User: What surface does this nanobody cover on its target, a phage tail assembly chaperone from Hydrogenophaga sp.?

Target: MFNLTPSPTFRAQVPLSVPGSAKPLEVVFVFRHKTRSAMEKWLTRFVSGPSAEVLGEVIEGWELKRDGEAVEYSHTALAELCESYTPAMGEISDAYILEITRAKRKN

Starting nanobody: QVQLVESGGGLVQPGRSLRLSCAASGYNLSKGITAWYRQAPGKQRELVASIAIPGITIYADSVKGRFTISRDNGKNTVYLQMNSLKPEDTAVYYCNVVTGDYWGQGTQVTVSS

Folding the sequences together gives this model.
């Protein structure tokens, strides 16, 4: 059944680079759906001043672990991730943009 | 290591066109967000245009309808086509990979009679 009201969130895997590792760590993020116009407004703000705060506006949660233990999603934890792993902000935002602009995932 | 090299700037008369190029090495511009910024003397740097993926582009209101950002993935190059240039477009134009904090050296555009 087609639904004109999309789900408020969607899940995507984000390849996060880890210093000293040849392979990225795939982390599931839960992102907020936005209409095209709302996404473009958000993107304008993000490009003009990239920050964990603006990035966090499109994130509902994640499946991140530290030393085998789940890390609860929070604005503070996202900021810590982006501060500690320089490429992470770009890797997360790229995944969001790719996923929200594609009508169909490749398998 | 990442390098961004801007080219195509110059001195032109009002109403003319220029095409700026941003060629990258060590980074794949088809991934991520690439933007053009400009900075006029005594002013803060401002966003001019950005491209995230084909079909998702952003323009400052002051350049909308006159400037077009595009990307050639085969040449790993992002372009800024600047039409109907005005004296207020005079600035140093910088190419930037937004979240990677990679910047070019800038290219001067001067629009003067």
């Amino acid at each position: 059944m087609f639904n004109l009201t999309p789900s408020p969130t969607f899940r995507a895997q984000v390849p996060l680079s880890v210093p000293g590792s040849a392979k990225p760590l795939e982390v599931v993020f839960v992102f907020r759906h936005k209409t095209r116009s709302a996404m473009e407004k958000w993107l304008t703000r993000f490009v003009s001043g990239p920050s964990a705060e603006v990035l966090g506006e499109v994130i509902e949660g994640w499946e991140l672990k530290r030393d085998g233990e789940a890390v609860e999603y929070s604005h503070t934890a996202l900021a810590e991730l982006c501060e500690s792993y320089t490429p992470a902000m770009g890797e997360i935002s790229d995944a969001y943009i790719l996923e929200i602009t594609r009508a169909k995932r490749k398998n | 290591q990442v390098q961004l090299v801007e080219s195509g700037g110059g001195l032109v008369q009002p109403g003319r066109s220029l095409r700026l190029s941003c060629a990258a090495s060590g980074y794949n511009l088809s991934k991520g967000i690439t933007a053009w910024y400009r900075q006029a003397p005594g002013k803060q740097r401002e966003l001019v245009a950005s491209i995230a993926i084909p079909g998702i582009t952003i323009y400052a209101d002051s350049v909308k309808g006159r400037f077009t950002i595009s990307r050639d993935n085969g040449k790993n190059t992002v372009y800024l086509q600047m039409n109907s240039l005005k004296p207020e477009d005079t600035a140093v134009y910088y190419c930037n990979v937004v979240t990677g904090d990679y910047w070019g050296q800038g290219t001067q555009v001067t629009v003067s009679s």

Model: It covers a mostly helical, largely nonpolar surface formed by two stretches of the target, roughly Met39 to Pro50 and Thr86 to Ala103. Numbering is sequential along each chain, without an antibody numbering scheme. All the structures and outcomes here are computed predictions about the interface, and none is measured.

User: What does T99A do in the binder's CDR3?

Model: It scores below the starting sequence. Thr99 touches the target's Phe46, Met89 and Gly90, while alanine, lacking a hydroxyl and a methyl, keeps only Gly90. Binder Ile53 gains target Leu98, but several contacts with target Phe46 and Val47 fade, so the cost seems to spread beyond the mutation.

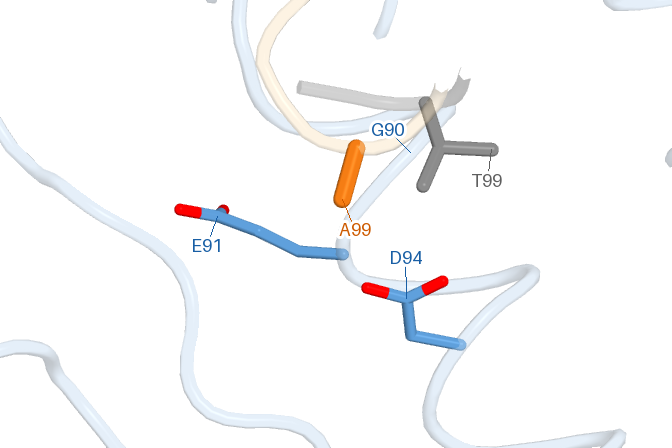
T99A near target Gly90, Glu91 and Asp94, with the old binder laid onto the new pose, the old side chain gray, the new one orange and target residues blue. Only one of the repeated predictions is pictured each time, with dashes for its possible hydrogen bonds; the discussion ignores those that don't recur across predictions.

User: And I33Q+I58L, in CDR1 and CDR2?

Model: The pair is predicted to be very harmful. In the parent sequence, Ile33 rests against target Phe46 and Val47, and Ile58 against target Leu43 and Thr44. The variant has no reliable placement on the target. A polar amide may suit that greasy patch poorly, and leucine branches differently from isoleucine, but either mutation could be responsible.

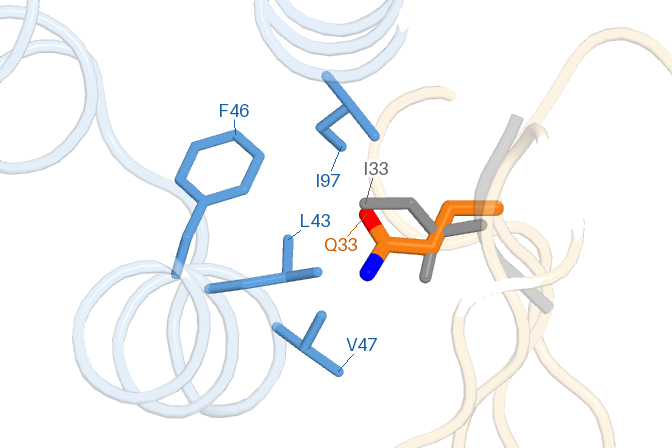
I33Q, with target Leu43, Phe46, Val47 and Ile97.

User: How does T99D fare?

Model: This variant scores below the parent sequence. Like alanine, aspartate keeps target Gly90 and loses Phe46 and Met89. Its negative charge finds no partner, which may be costly beside those nonpolar residues.

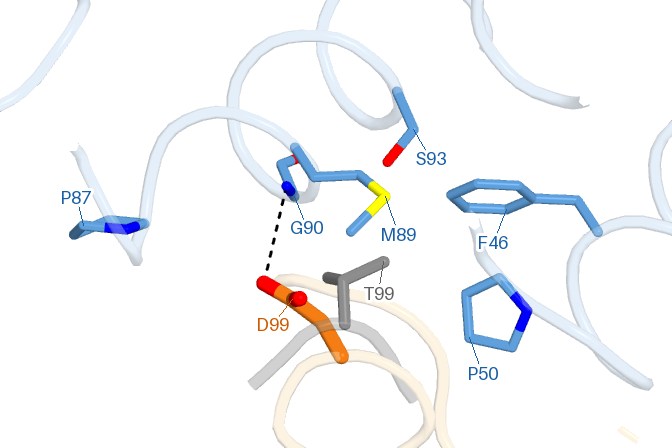
T99D, with target Phe46, Pro50, Pro87, Met89, Gly90 and Ser93.

User: What about A52P in CDR2?

Model: It is predicted to be harmful. Ala52 touches target Ile97, whereas proline meets Leu43. Binder Ile56 trades target Thr101 for Glu40, and binder Tyr27 gains a hydrogen bond to target Asp94. The rigid ring may shift CDR2 away from useful contacts.

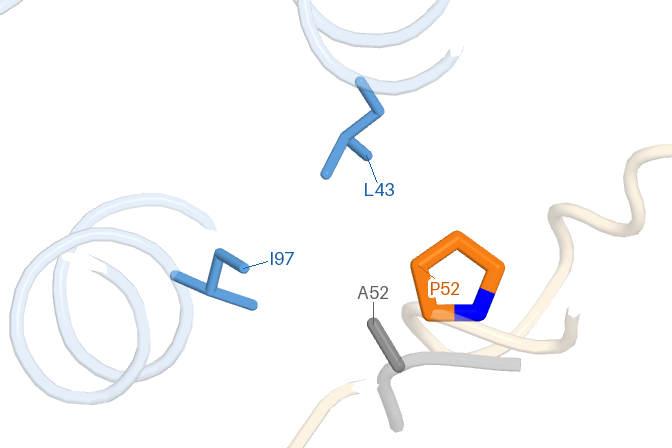
A52P, with target Leu43 and Ile97.

User: What happens with I58M?

Model: Methionine scores below isoleucine here. It keeps target Leu43 and Thr44 and adds Val47, so the contacts alone don't explain the drop. Perhaps a flexible chain fits less snugly than a compact, branched one.

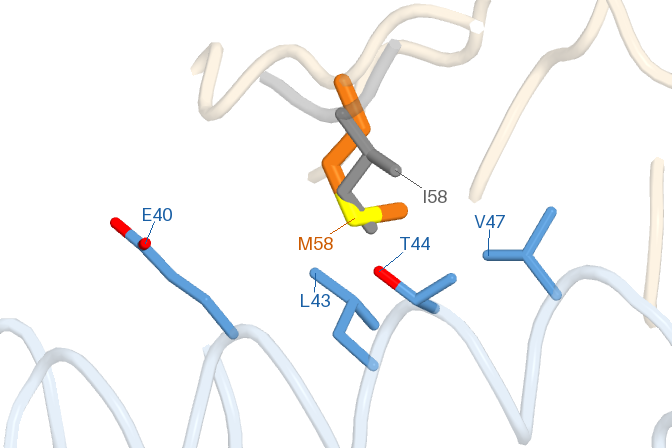
I58M, with target Glu40, Leu43, Thr44 and Val47.

User: And A35F+I56N, in CDR1 and CDR2?

Model: Together they score far below the parent sequence. Ala35 only grazes target Val47, while Ile56 lies against target Met39 and Thr101. After the change, the complex cannot be modelled with confidence. Phenylalanine might crowd the interface, or asparagine might remove needed nonpolar contact; the two effects can't be separated.

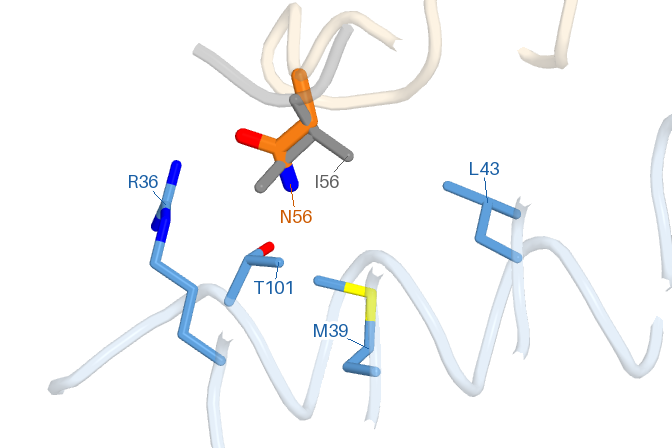
I56N laid onto the parent sequence's pose, with target Arg36, Met39, Leu43 and Thr101.

User: What does I58S do?

Model: The prediction is that it is harmful. Serine keeps target Thr44 but loses Leu43, and binder Val98 loses target Pro50, although binder Ile56 picks up target Arg36. Taken with methionine, this suggests that position 58 needs both nonpolar bulk and a particular shape.

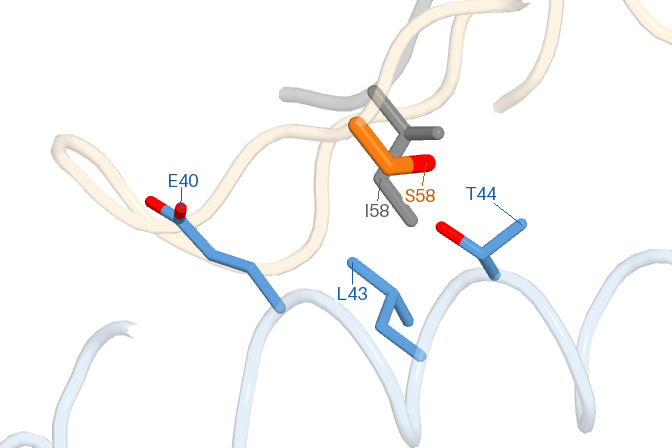
I58S, with target Glu40, Leu43 and Thr44.

User: How about V98I in CDR3?

Model: It is predicted to be harmless, scoring about level, and the parent sequence stays unchanged. Val98 touches target Val47 and Pro50; the slightly larger isoleucine touches Phe46 and Val47. Binder Thr99 gains a hydrogen bond to target Asp94, but it and binder Ile33 both lose Phe46. These and a few other shifts appear to cancel.

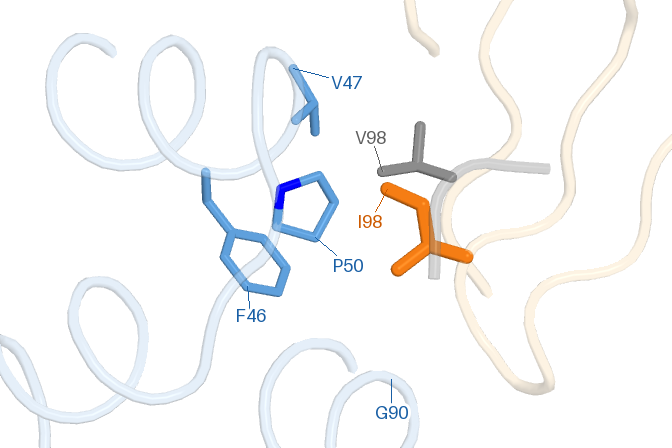
V98I, with target Phe46, Val47, Pro50 and Gly90.

User: And V98M+G100M, both in CDR3?

Model: This variant scores above the parent sequence and replaces it. Met98 keeps target Pro50 and exchanges Val47 for Phe46, while position 100 has no steady contact before or after. Binder Tyr27 and the backbone of binder Ile33 now hydrogen-bond to target Asp94, and binder Thr99 reaches target Pro87. Ile33 and Thr99 lose Phe46, and Ile33 also loses Val47.

Methionine's reach may let the binder settle against Asp94 while still covering Phe46, though neither mutation can be credited alone.

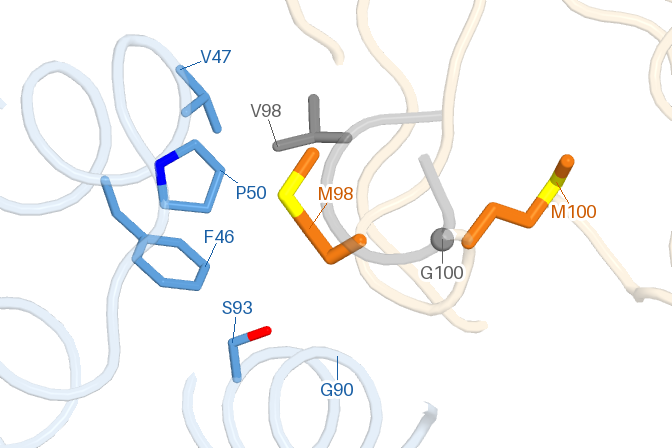
V98M+G100M, with target Phe46, Val47, Pro50, Gly90 and Ser93.

User: What comes of I33V+I58Y?

Model: It scores far below the new parent sequence. There, the backbone of Ile33 bonds to target Asp94, and Ile58 covers target Leu43 and Thr44. The variant yields no trustworthy binding arrangement. Valine might leave a gap or tyrosine might be too bulky, but the cause is unresolved.

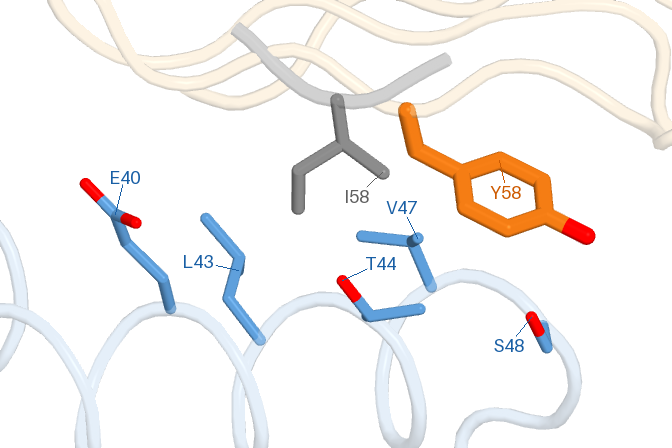
I58Y, with target Glu40, Leu43, Thr44, Val47 and Ser48.

User: What about I53P in CDR2?

Model: It is predicted to be helpful and is carried forward. Ile53 touches target Thr101, whereas proline sits against Ile97 and Leu98, and binder Thr99 gains target Glu91. The ring plausibly holds the loop in a shape that meets those two hydrophobic side chains. Proline is unfavorable just one residue earlier, so its placement matters.

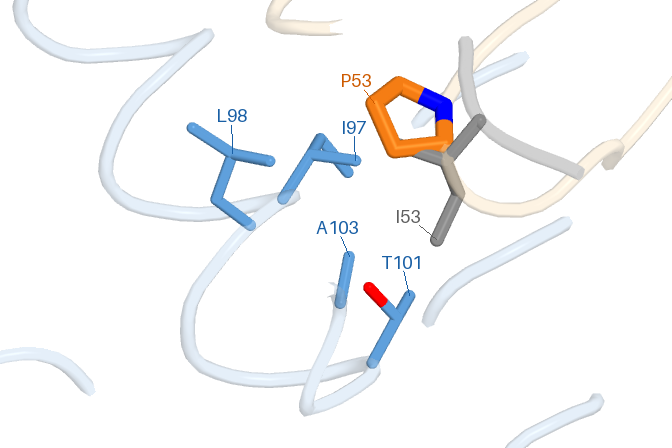
I53P, with target Ile97, Leu98, Thr101 and Ala103.

User: How does Y27T+I58F, in CDR1 and CDR2, compare?

Model: It scores below the parent sequence. Tyr27's hydrogen bond to target Asp94 disappears, and the shorter threonine makes no lasting contact. Phe58 keeps target Thr44 but loses Leu43. Binder contacts with target Val47, Pro50 and Ser93 also drop away. The missing bond, the bulky ring or both could account for the result.

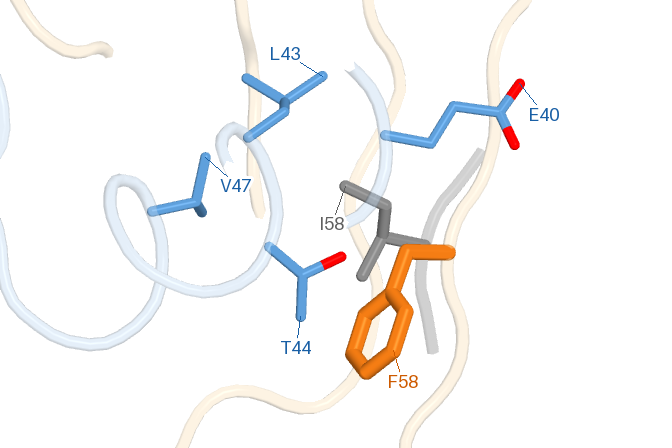
I58F, with target Glu40, Leu43, Thr44 and Val47.

User: And I33Y?

Model: A large harmful effect is predicted. Ile33 now nestles among target Leu43, Ser93 and Ile97, with its backbone bonded to Asp94. With tyrosine, no dependable pose emerges. This spot between the two target stretches probably demands a close fit, which agrees with the paired variants carrying glutamine or valine here.

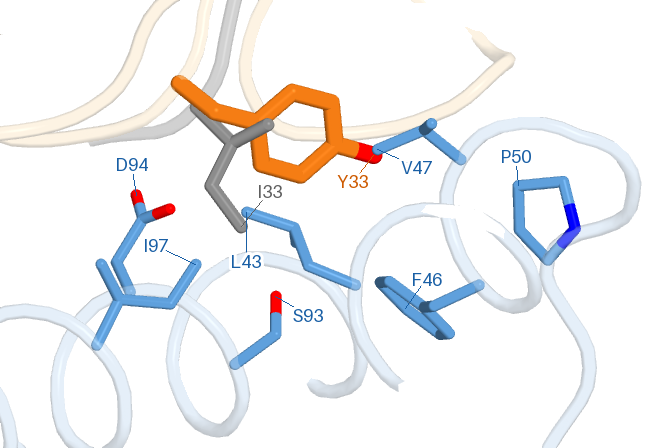
I33Y, with target Leu43, Phe46, Val47, Pro50, Ser93, Asp94 and Ile97.

User: What does P53A+I58T do?

Model: The combination scores far below the parent sequence. Ala53 touches target Thr101 in place of Ile97 and Leu98, while Thr58 retains target Leu43 and Thr44. Binder Ile33 loses target Ser93 and its bond to Asp94, and binder Ile56 loses target Met39. New contacts, including a backbone hydrogen bond from binder Gly55 to target Arg36, don't compensate. A looser loop or a more polar position 58 could each unsettle the fit.

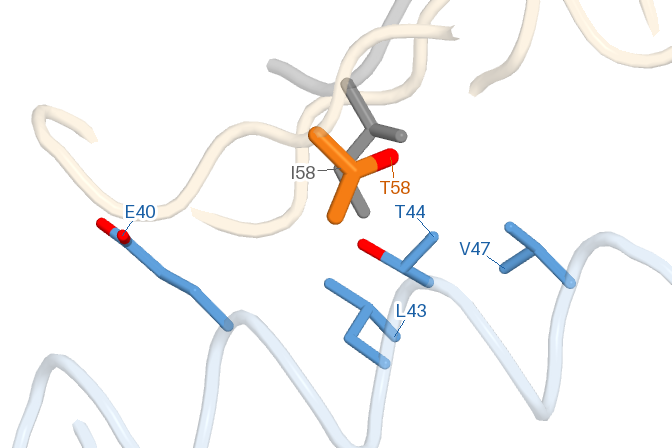
I58T, with target Glu40, Leu43, Thr44 and Val47.

User: How does T99N fare?

Model: Asparagine scores above threonine, and this variant becomes the parent sequence. Thr99 touches target Gly90 and Glu91 at this stage, whereas Asn99 moves to Thr86. Binder Ile58 and Met98 both gain target Val47, and binder Met100 reaches target Pro50. The neutral amide may suit Thr86 and let its neighbors settle closer. Aspartate has a similar shape, but it is charged and its result comes from a different parent sequence.

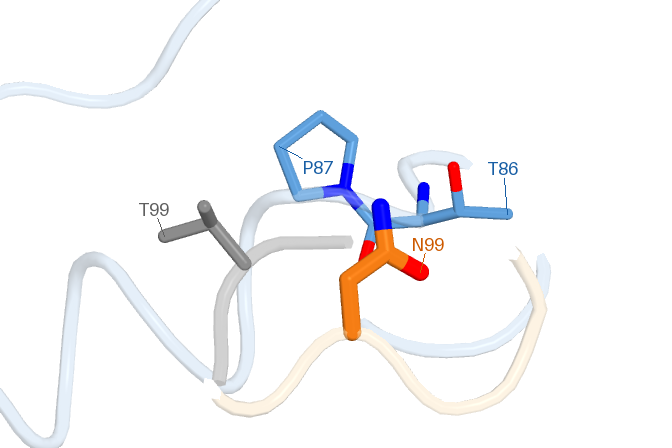
T99N, with the old binder laid onto the new pose, near target Thr86 and Pro87.

User: And N99Y?

Model: That mutation is predicted to be harmful. Tyrosine leaves target Thr86 for Pro87 and Gly90, and binder Ile58 loses target Val47. The large ring may undo the seating that asparagine allows.

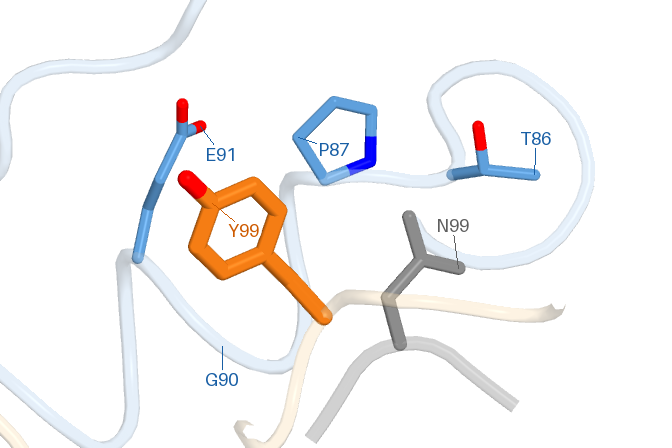
N99Y, with target Thr86, Pro87, Gly90 and Glu91.

User: Which design comes out best overall?

Model: The one carrying I53P+V98M+T99N+G100M. It scores far above the starting sequence and has a confidently modelled interface, though whether it really binds is unknown.

Final nanobody: QVQLVESGGGLVQPGRSLRLSCAASGYNLSKGITAWYRQAPGKQRELVASIAPPGITIYADSVKGRFTISRDNGKNTVYLQMNSLKPEDTAVYYCNVMNMDYWGQGTQVTVSS

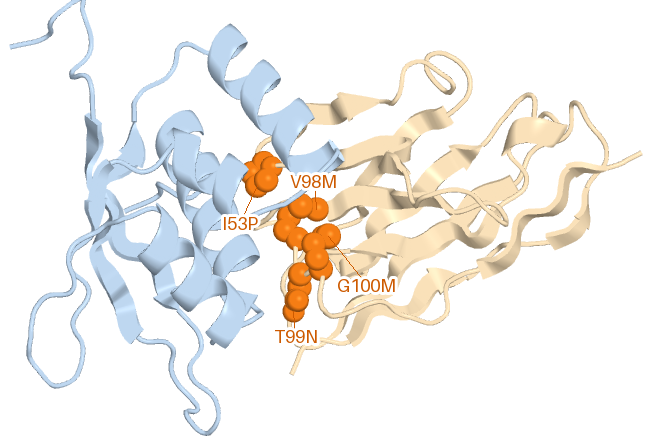
The whole final complex, with the target pale blue, the binder pale orange and side chains that differ from the start as orange spheres.

User: What does this target want from a binder?

Model: The predictions favor well-fitted nonpolar side chains across both target stretches. Binder Ile33 bridges target Leu43, Phe46, Ser93 and Ile97, and binder Ile58 covers Leu43, Thr44 and Val47. In CDR2, rigid Pro53 meets target Ile97 and Leu98, with Pro54 on Thr101 and Ile56 on Met39. In CDR3, methionines at 98 and 100 are favored as a pair: Met98 spans target Phe46, Val47 and Pro50, and Met100 adds to Pro50. Position 99 does best with a modest, neutral amide beside target Thr86.

Hydrogen bonds complete the modelled interface. Binder Tyr27 and the Ile33 backbone engage target Asp94, and the Met98 backbone pairs with that of target Gly90. Framework Tyr37 bonds to the backbone of target Val47, a residue that binder Leu47 and Ser50 also touch.

The predictions argue against tyrosine at binder position 33, proline at 52, methionine or serine at 58, and alanine, aspartate or tyrosine at 99. Other replacements at 33 and 58, and those at 27, 35 and 56, call for caution, although their evidence comes only from paired mutations.